Designing a minibinder against S-adenosylmethionine decarboxylase proenzyme

The surface this binder covers is made mostly of helices rich in alanine, glycine and leucine, with a few polar and charged side chains among them. Beside the helices, loops and the start of a strand offer backbone for hydrogen bonds. The patch belongs to the S-adenosylmethionine decarboxylase proenzyme of Pseudomonadota.

Target sequence: MIPAELQHSGTHLVADLHGIARALLCDSDAIEALLRQAALAAGATIVYSHFHAFGPGQGVTGVVLLAESHISIHTWPETGFAALDIFMCGGAEPRRALGLIEAGLTPAASTVQELPRGYSVVGP

Starting design, an 80-residue helical minibinder: GLKRKVEELLRRARRGEPLSVQELVELSADLRAEMRRARERGDRPALRELERARSIFQKAFGLFFERVAGPAAAAPRFAR

In silico complex, binder last:
């Protein structure tokens, strides 16, 4: 049985970002820097990050590993789309990270789902 | 409005004044919300004005980002 205080394990934000300029979605170094700064702004502690560019004009996939879990992103420059997830536990603030990422990528539209993680499952 | 706010933000950034993450996040969210509303009502003149404001915001954000990331911090080159 997991004690009730473990119900604060983490928050998972799953975000679909649309209408992003193509150039912003192809630059793996800029995306890595942005996600690292977003993690710091959220109060998270960075352990490691790795980002892969699939080629000139192509998308980027990457992850920032945190003591508080992770941020990951995958981009499709051809459609102006980025799939973003932010999982943070402890005192970190994933909504603050999301806000900075959105400010940097300036999407025309976004949808966000917030999922609590790591607490006991008690039905409605 | 929002145009005046982003113009002042850019002026502050160019003067080297510190910008807070909170004010950037809030202003970005306001811009996106206003652009969504203008798009939904088909207000093309408002949307064009808001697109100009977004461009100004992006310039200010870029200056902020350069300062917090720094050349060494923004370059993920690991020293050997």
């Amino acid at each position: 049985m997991i004690p009730a205080e473990l119900q604060h394990s983490g928050t998972h934000l799953v975000a679909d970002l649309h209408g992003i300029a193509r150039a912003l979605l192809c630059d793996s170094d800029a995306i890595e820097a942005l996600l690292r700064q977003a993690a710091l702004a959220a109060g998270a502690t960075i352990v490691y990050s790795h980002f892969h560019a699939f080629g000139p004009g192509q998308g980027v996939t990457g992850v920032v590993l945190l003591a508080e879990s992770h941020i990951s992103i995958h981009t499709w420059p051809e459609t102006g789309f980025a799939a973003l997830d932010i999982f943070m536990c402890g005192g970190a603030e994933p909504r603050r990270a999301l806000g900075l990422i959105e400010a940097g990528l300036t999407p025309a539209a976004s949808t966000v789902q917030e999922l609590p993680r790591g607490y006991s499952v008690v039905g409605p | 409005g929002l145009k005046r706010k982003v113009e002042e933000l850019l002026r502050r950034a160019r003067r080297g004044e510190p910008l807070s993450v909170q004010e950037l996040v809030e202003l970005s969210a306001d811009l996106r919300a206003e652009m969504r509303r203008a798009r939904e009502r088909g207000d093309r003149p408002a949307l064009r004005e808001l697109e100009r404001a977004r461009s100004i915001f992006q310039k200010a954000f870029g200056l902020f980002f350069e300062r917090v990331a720094g050349p060494a911090a923004a370059a993920p080159r690991f020293a050997r």

All structures and binding outcomes here are computed rather than measured.

At the start, the binder's second helix lays Val25, Ser28 and Arg32 along the target's Gly99, Ala103 and Glu102, and its third helix adds Phe57, Phe61 and Phe65. Each variant is made from the best design so far, called the baseline, and compared with it.

1. Gln58 to Arg and Ala69 to Leu. Taken together, these mutations are predicted to give far tighter binding than the baseline. Both lie in the third helix. Arg58 keeps glutamine's hydrogen bond to the target's Thr106, though not its packing. Where alanine only grazes the target's Gln37, Leu69 rests against Gln37 and Leu100. The binder also shifts, adding hydrogen bonds from Arg54 to the target's Gly19 backbone and from its own Ala73 backbone to the target's Arg36. Leucine plausibly buries more surface, but the two effects cannot be separated. This variant becomes the baseline.

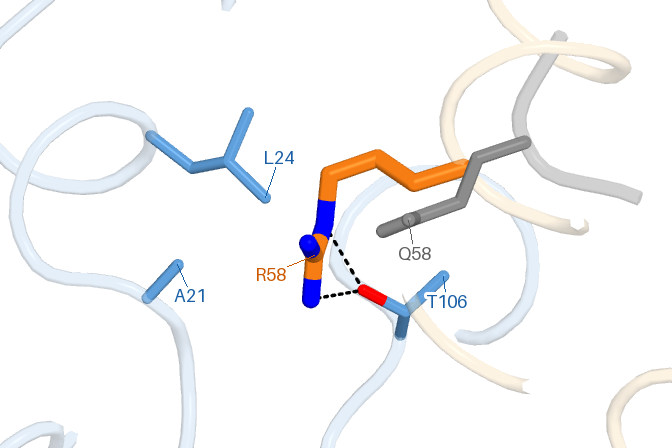
Gln58 to Arg beside the target's Ala21, Leu24 and Thr106, with the old side chain gray, the new one orange and target residues blue. In every panel, a dashed line is a polar contact in that particular model; the text counts only contacts that most of the models share.

2. Phe61 to Ser and Phe65 to Met, versus the baseline: far weaker in the prediction. In the baseline, Phe61 sits among the target's Leu34, Leu100, Ala103 and Gly104, while Phe65 covers the target's Ala33, Leu34 and Gln37. The variant has no reliable docked structure. A small, polar serine would probably leave that greasy hollow empty, though either mutation could contribute. Neither is kept.

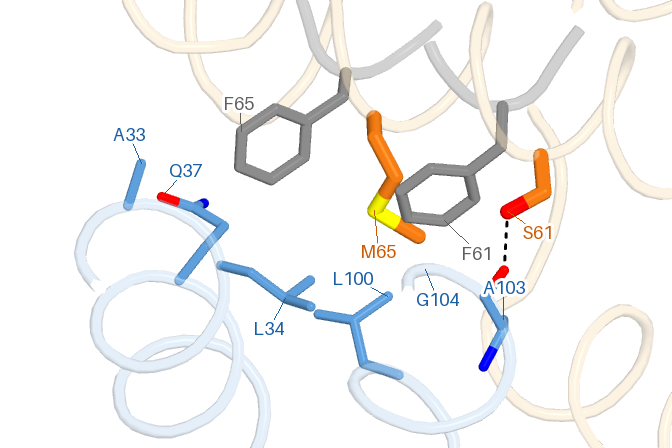
Phe61 to Ser and Phe65 to Met among the target's Ala33, Leu34, Gln37, Leu100, Ala103 and Gly104.

3. In terms of predicted binding, Val25 to Ile is neither a clear gain nor a clear loss. Both side chains lie on the target's Gly99, whose lack of a side chain apparently leaves room for either. Nearby, the binder's Val21 and Gln22 pick up the target's Arg96, while Leu69 loses the target's Leu100. The baseline stays.

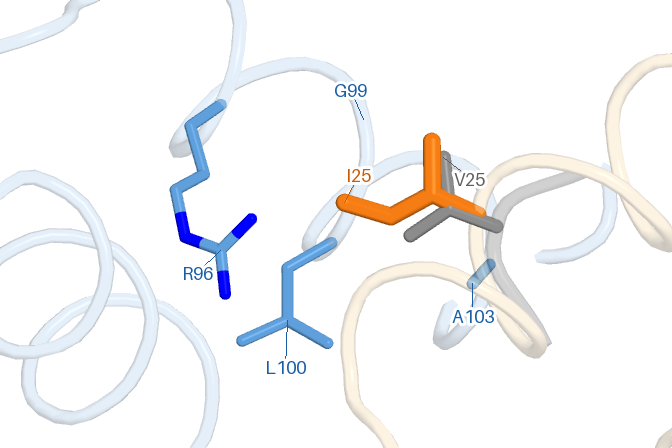
Val25 to Ile near the target's Arg96, Gly99, Leu100 and Ala103.

4. Arg39 to Leu with Phe65 to Tyr is expected to make the binder far less sticky toward the target. Leucine cannot replace the hydrogen bond from Arg39, in the second helix, to the target's Ala108 backbone. Tyrosine brings a polar hydroxyl to the ring beside the target's Ala33 and Leu34. Either could be costly, and the complex is too uncertain to say which. Both are dropped.

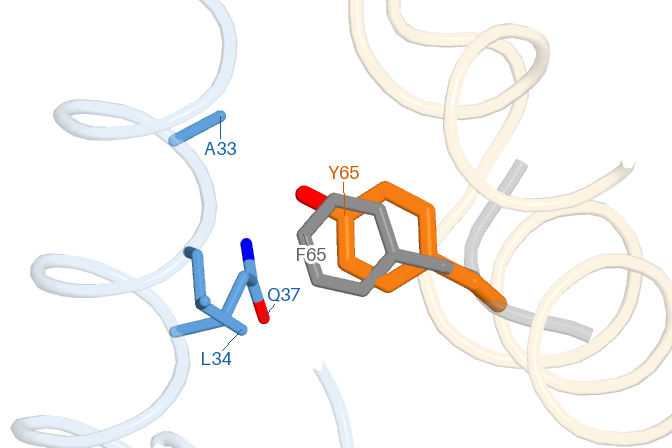
Phe65 to Tyr beside the target's Ala33, Leu34 and Gln37.

5. Ser28 to Phe with Ala69's replacement, Leu69, changed to Asp is predicted to strongly disfavor complex formation. Serine touches only the target's Ala103, whereas Phe28 also spreads over Glu102, Thr106 and Pro107. It may crowd the binder's Arg32, which loses its packing against the target's Glu102, Pro107 and Ala108. Meanwhile the charged Asp69 gives up leucine's contacts and only brushes the target's Ala33. The baseline holds.

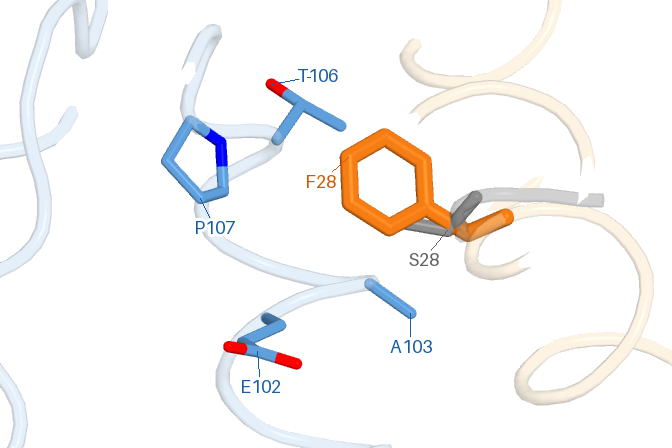
Ser28 to Phe beside the target's Glu102, Ala103, Thr106 and Pro107.

6. Think of Phe61 to Leu as a large downgrade to predicted binding. The binder no longer settles convincingly on the target. Leucine is hydrophobic too, so the site between the target's Leu34 and Leu100 seems to need the ring's size and flat shape as well. Phe61 stays.

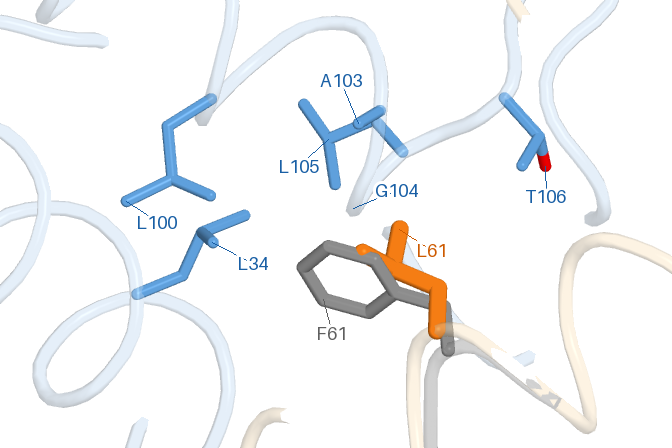
Phe61 to Leu, laid onto the baseline's pose, among the target's Leu34, Leu100, Ala103 and Gly104.

7. Taken alone, the Val25 to Ser variant is expected to bind far less tightly than the baseline. Its placement is uncertain. Since valine and isoleucine both serve here, the target's Gly99 probably needs a nonpolar cover that serine is too small and polar to supply. The mutation is discarded.

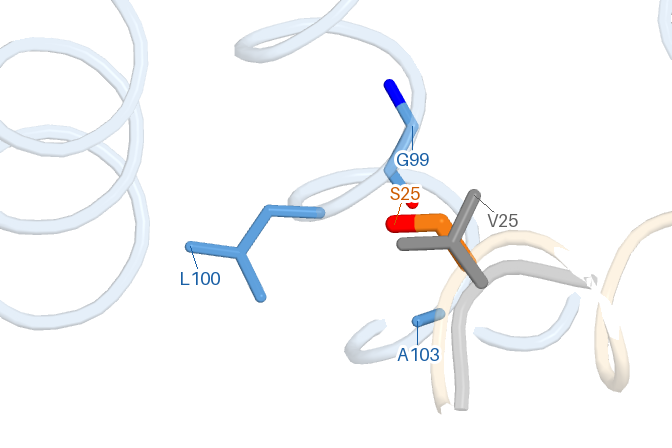
Val25 to Ser near the target's Gly99, Leu100 and Ala103.

8. Phe65 to Leu and Ala73 to Glu, versus the baseline: far weaker computed binding. Leucine removes the ring lying on the target's Ala33, Leu34 and Gln37. Glutamate adds a charge in the fourth helix, where the binder's backbone bonds to the target's Arg36. No dependable structure emerges to show which matters, and neither is kept.

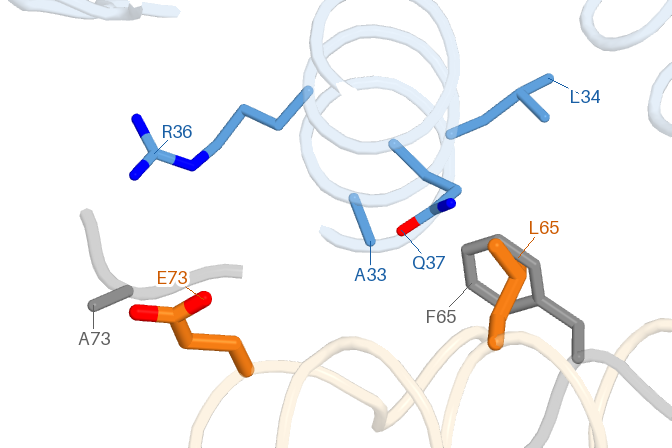
Phe65 to Leu and Ala73 to Glu beside the target's Ala33, Leu34, Arg36 and Gln37.

9. In terms of predicted binding, Arg54 to Leu is a long step backward. From the third helix, arginine hydrogen-bonds to the backbone of the target's Gly19 and Thr106. Leucine still leans on Thr106, but its side chain cannot donate hydrogen bonds. The binder shifts, and both Arg32 and Arg39 lose the target's Ala108, suggesting that Arg54 anchors this whole edge. The arginine stays.

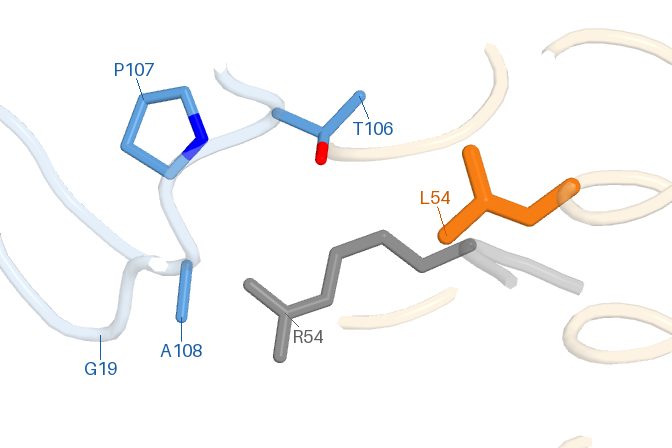
Arg54 to Leu near the target's Gly19, Thr106, Pro107 and Ala108.

10. Phe65 to Met renders the modelled binder stickier toward the target. Methionine keeps the target's Ala33 and Gln37 but lets go of Leu34. As the pose moves, Val21 gains the target's Ala41 and Arg96, while other contacts lapse, including Arg54's bond to the target's Gly19. A flexible side chain may let the helices seat better, though the contacts do not settle it. This becomes the baseline, and it points to Ser61 as the trouble in variant 2.

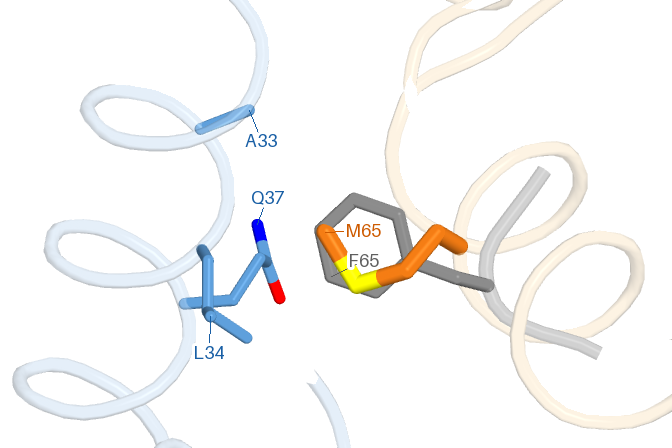
Phe65 to Met beside the target's Ala33, Leu34 and Gln37.

11. Phe57 to Trp with Arg77 to Tyr is predicted to disfavor complex formation heavily. Phe57 lies against the target's Ala103 and Thr106, while Arg77, in the fourth helix, has no lasting contact. The larger tryptophan may not fit, but without a trustworthy structure that is a guess. The baseline is unchanged.

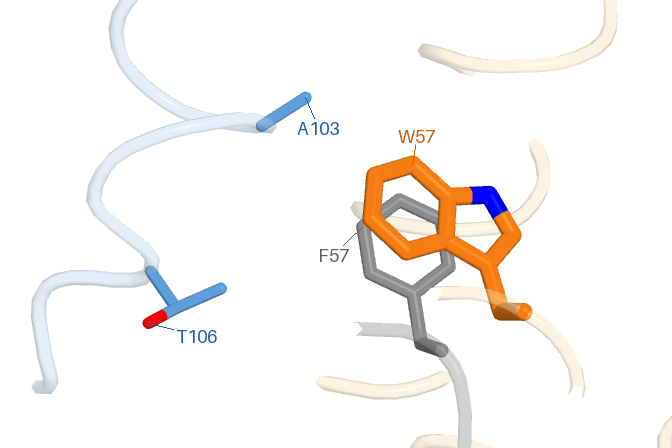
Phe57 to Trp beside the target's Ala103 and Thr106.

12. Think of Arg32 to Lys with Phe61 to Gln as a severe downgrade to computed binding. Arg32 forms a salt bridge with the target's Glu102 and lies along Pro107 and Ala108. Lysine keeps the charge with less reach, while glutamine puts a polar amide in Phe61's nonpolar site. The variant cannot be placed reliably. Earlier results cast suspicion on Gln61, but do not clear lysine. Both are dropped.

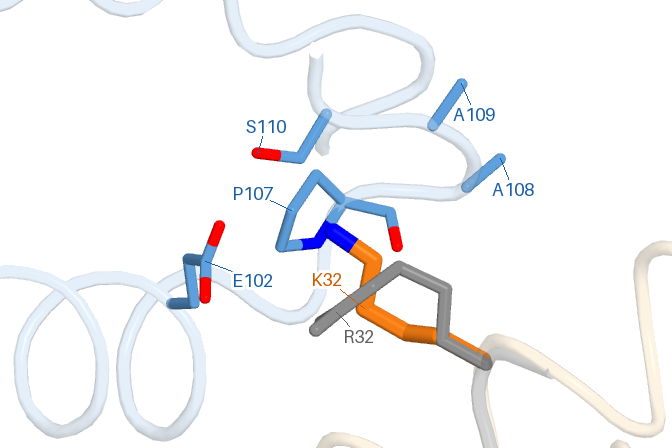
Arg32 to Lys, laid onto the baseline's pose, near the target's Glu102, Pro107 and Ala108.

13. Taken together, Val25 to Ile and Arg77 to Tyr are expected to tighten binding. Ile25 reaches the target's Leu100 as well as Gly99, and Tyr77 settles on the target's Leu24 and Gly104, where arginine had no steady partner. The binder's Pro76 also gains Leu24, and Arg54 regains the target's Gly19. Ile25 was neutral earlier, which hints that tyrosine helps, although the baseline has since changed. Both are carried forward.

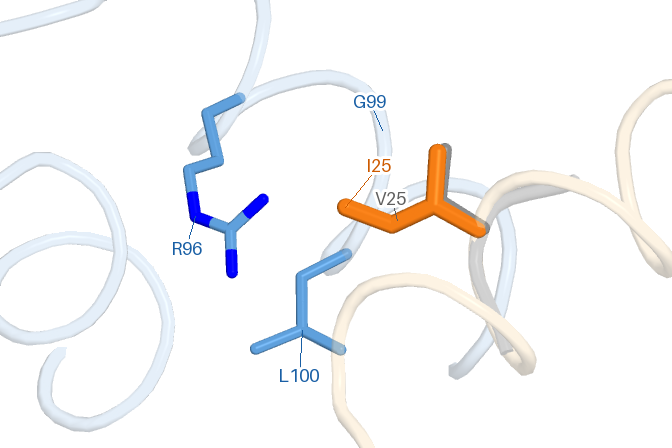
Val25 to Ile near the target's Arg96, Gly99 and Leu100.

14. Ser28 to Ala and Pro76 to Ala, versus the baseline: weaker in the prediction. Ala28 meets the target's Ala103 as serine does. Proline, however, nestles against the target's Ala23, Leu24, Asp27 and Ala30, which Ala76 only skims. The binder's Arg54 also loses its hydrogen bonds to the target's backbone. The missing proline ring is a plausible cause, though it is not tested alone. Neither mutation is kept.

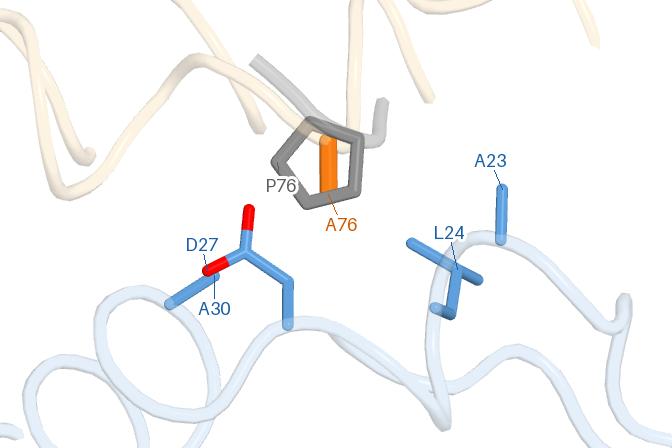
Pro76 to Ala beside the target's Ala23, Leu24, Asp27 and Ala30.

15. In terms of modelled binding, Phe57 to His with Pro76 to Glu is a major setback. No convincing complex forms, so explanations are tentative. Histidine offers the target's Ala103 a smaller, more polar ring, and glutamate could be repelled by the target's Asp27. The baseline stands.

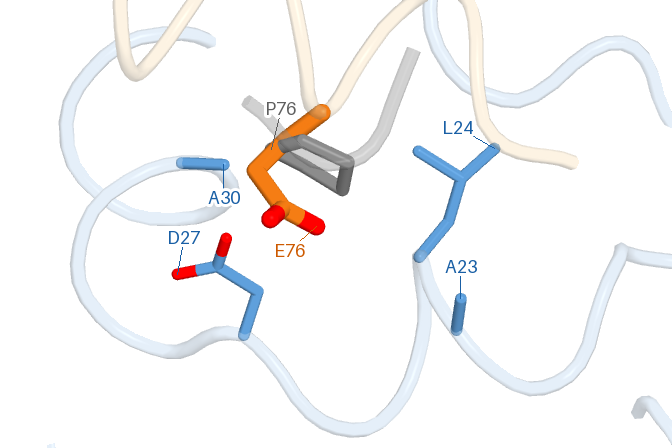
Pro76 to Glu beside the target's Ala23, Leu24, Asp27 and Ala30.

16. Phe61 to Tyr with Ala73 to Met is predicted to leave the binder far less sticky. Tyr61 keeps phenylalanine's contacts and adds a hydrogen bond to the target's Leu100 backbone. Met73 presses on the target's Asp29 and Ala33, where alanine hardly reaches the surface. Yet Val21 and Ile25 lose the target's Leu100, and Arg54 loses the target's Gly19. The added bulk may disturb the fit elsewhere, and both mutations are dropped.

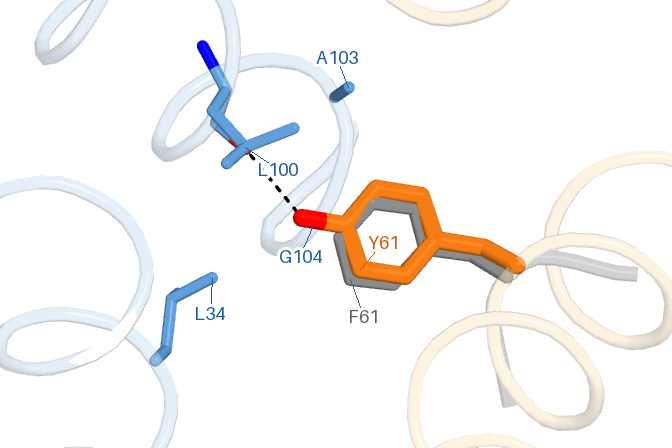
Phe61 to Tyr among the target's Leu34, Leu100, Ala103 and Gly104.

The best design overall is variant 13, which is predicted to bind far better than the start and has a confidently modelled interface. It carries Val25 to Ile, Gln58 to Arg, Phe65 to Met, Ala69 to Leu and Arg77 to Tyr.

Final sequence: GLKRKVEELLRRARRGEPLSVQELIELSADLRAEMRRARERGDRPALRELERARSIFRKAFGLFMERVLGPAAAAPYFAR

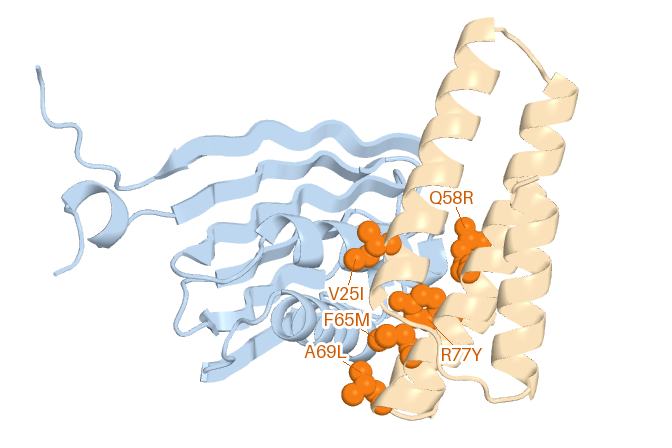
The final complex, with the target pale blue, the binder pale orange and side chains that differ from the start as orange spheres.

For this target, the predictions favor a closely fitted nonpolar center. That means phenylalanine at binder position 61, valine or isoleucine at 25 over the target's Gly99, and methionine in preference to phenylalanine at 65. On the weaker evidence of paired mutations, they also favor Phe57, Leu69, a small residue at 28, and Pro76 and Tyr77 around the target's Leu24. At the rim they favor arginines, most clearly Arg54 for its hydrogen bonds to the target's backbone, with Arg32, Arg39 and Arg58 reaching the target's Glu102, Ala108 and Thr106.

They discourage shrinking the binder's Phe61, putting serine at 25 and making position 54 nonpolar. Tyrosine at 61, tryptophan or histidine at 57, bulk at 28 and acidic residues at 69, 73 or 76 are also suspect, though each appears only alongside another mutation. New local contacts seem to be worth little when they unseat the rest of the interface.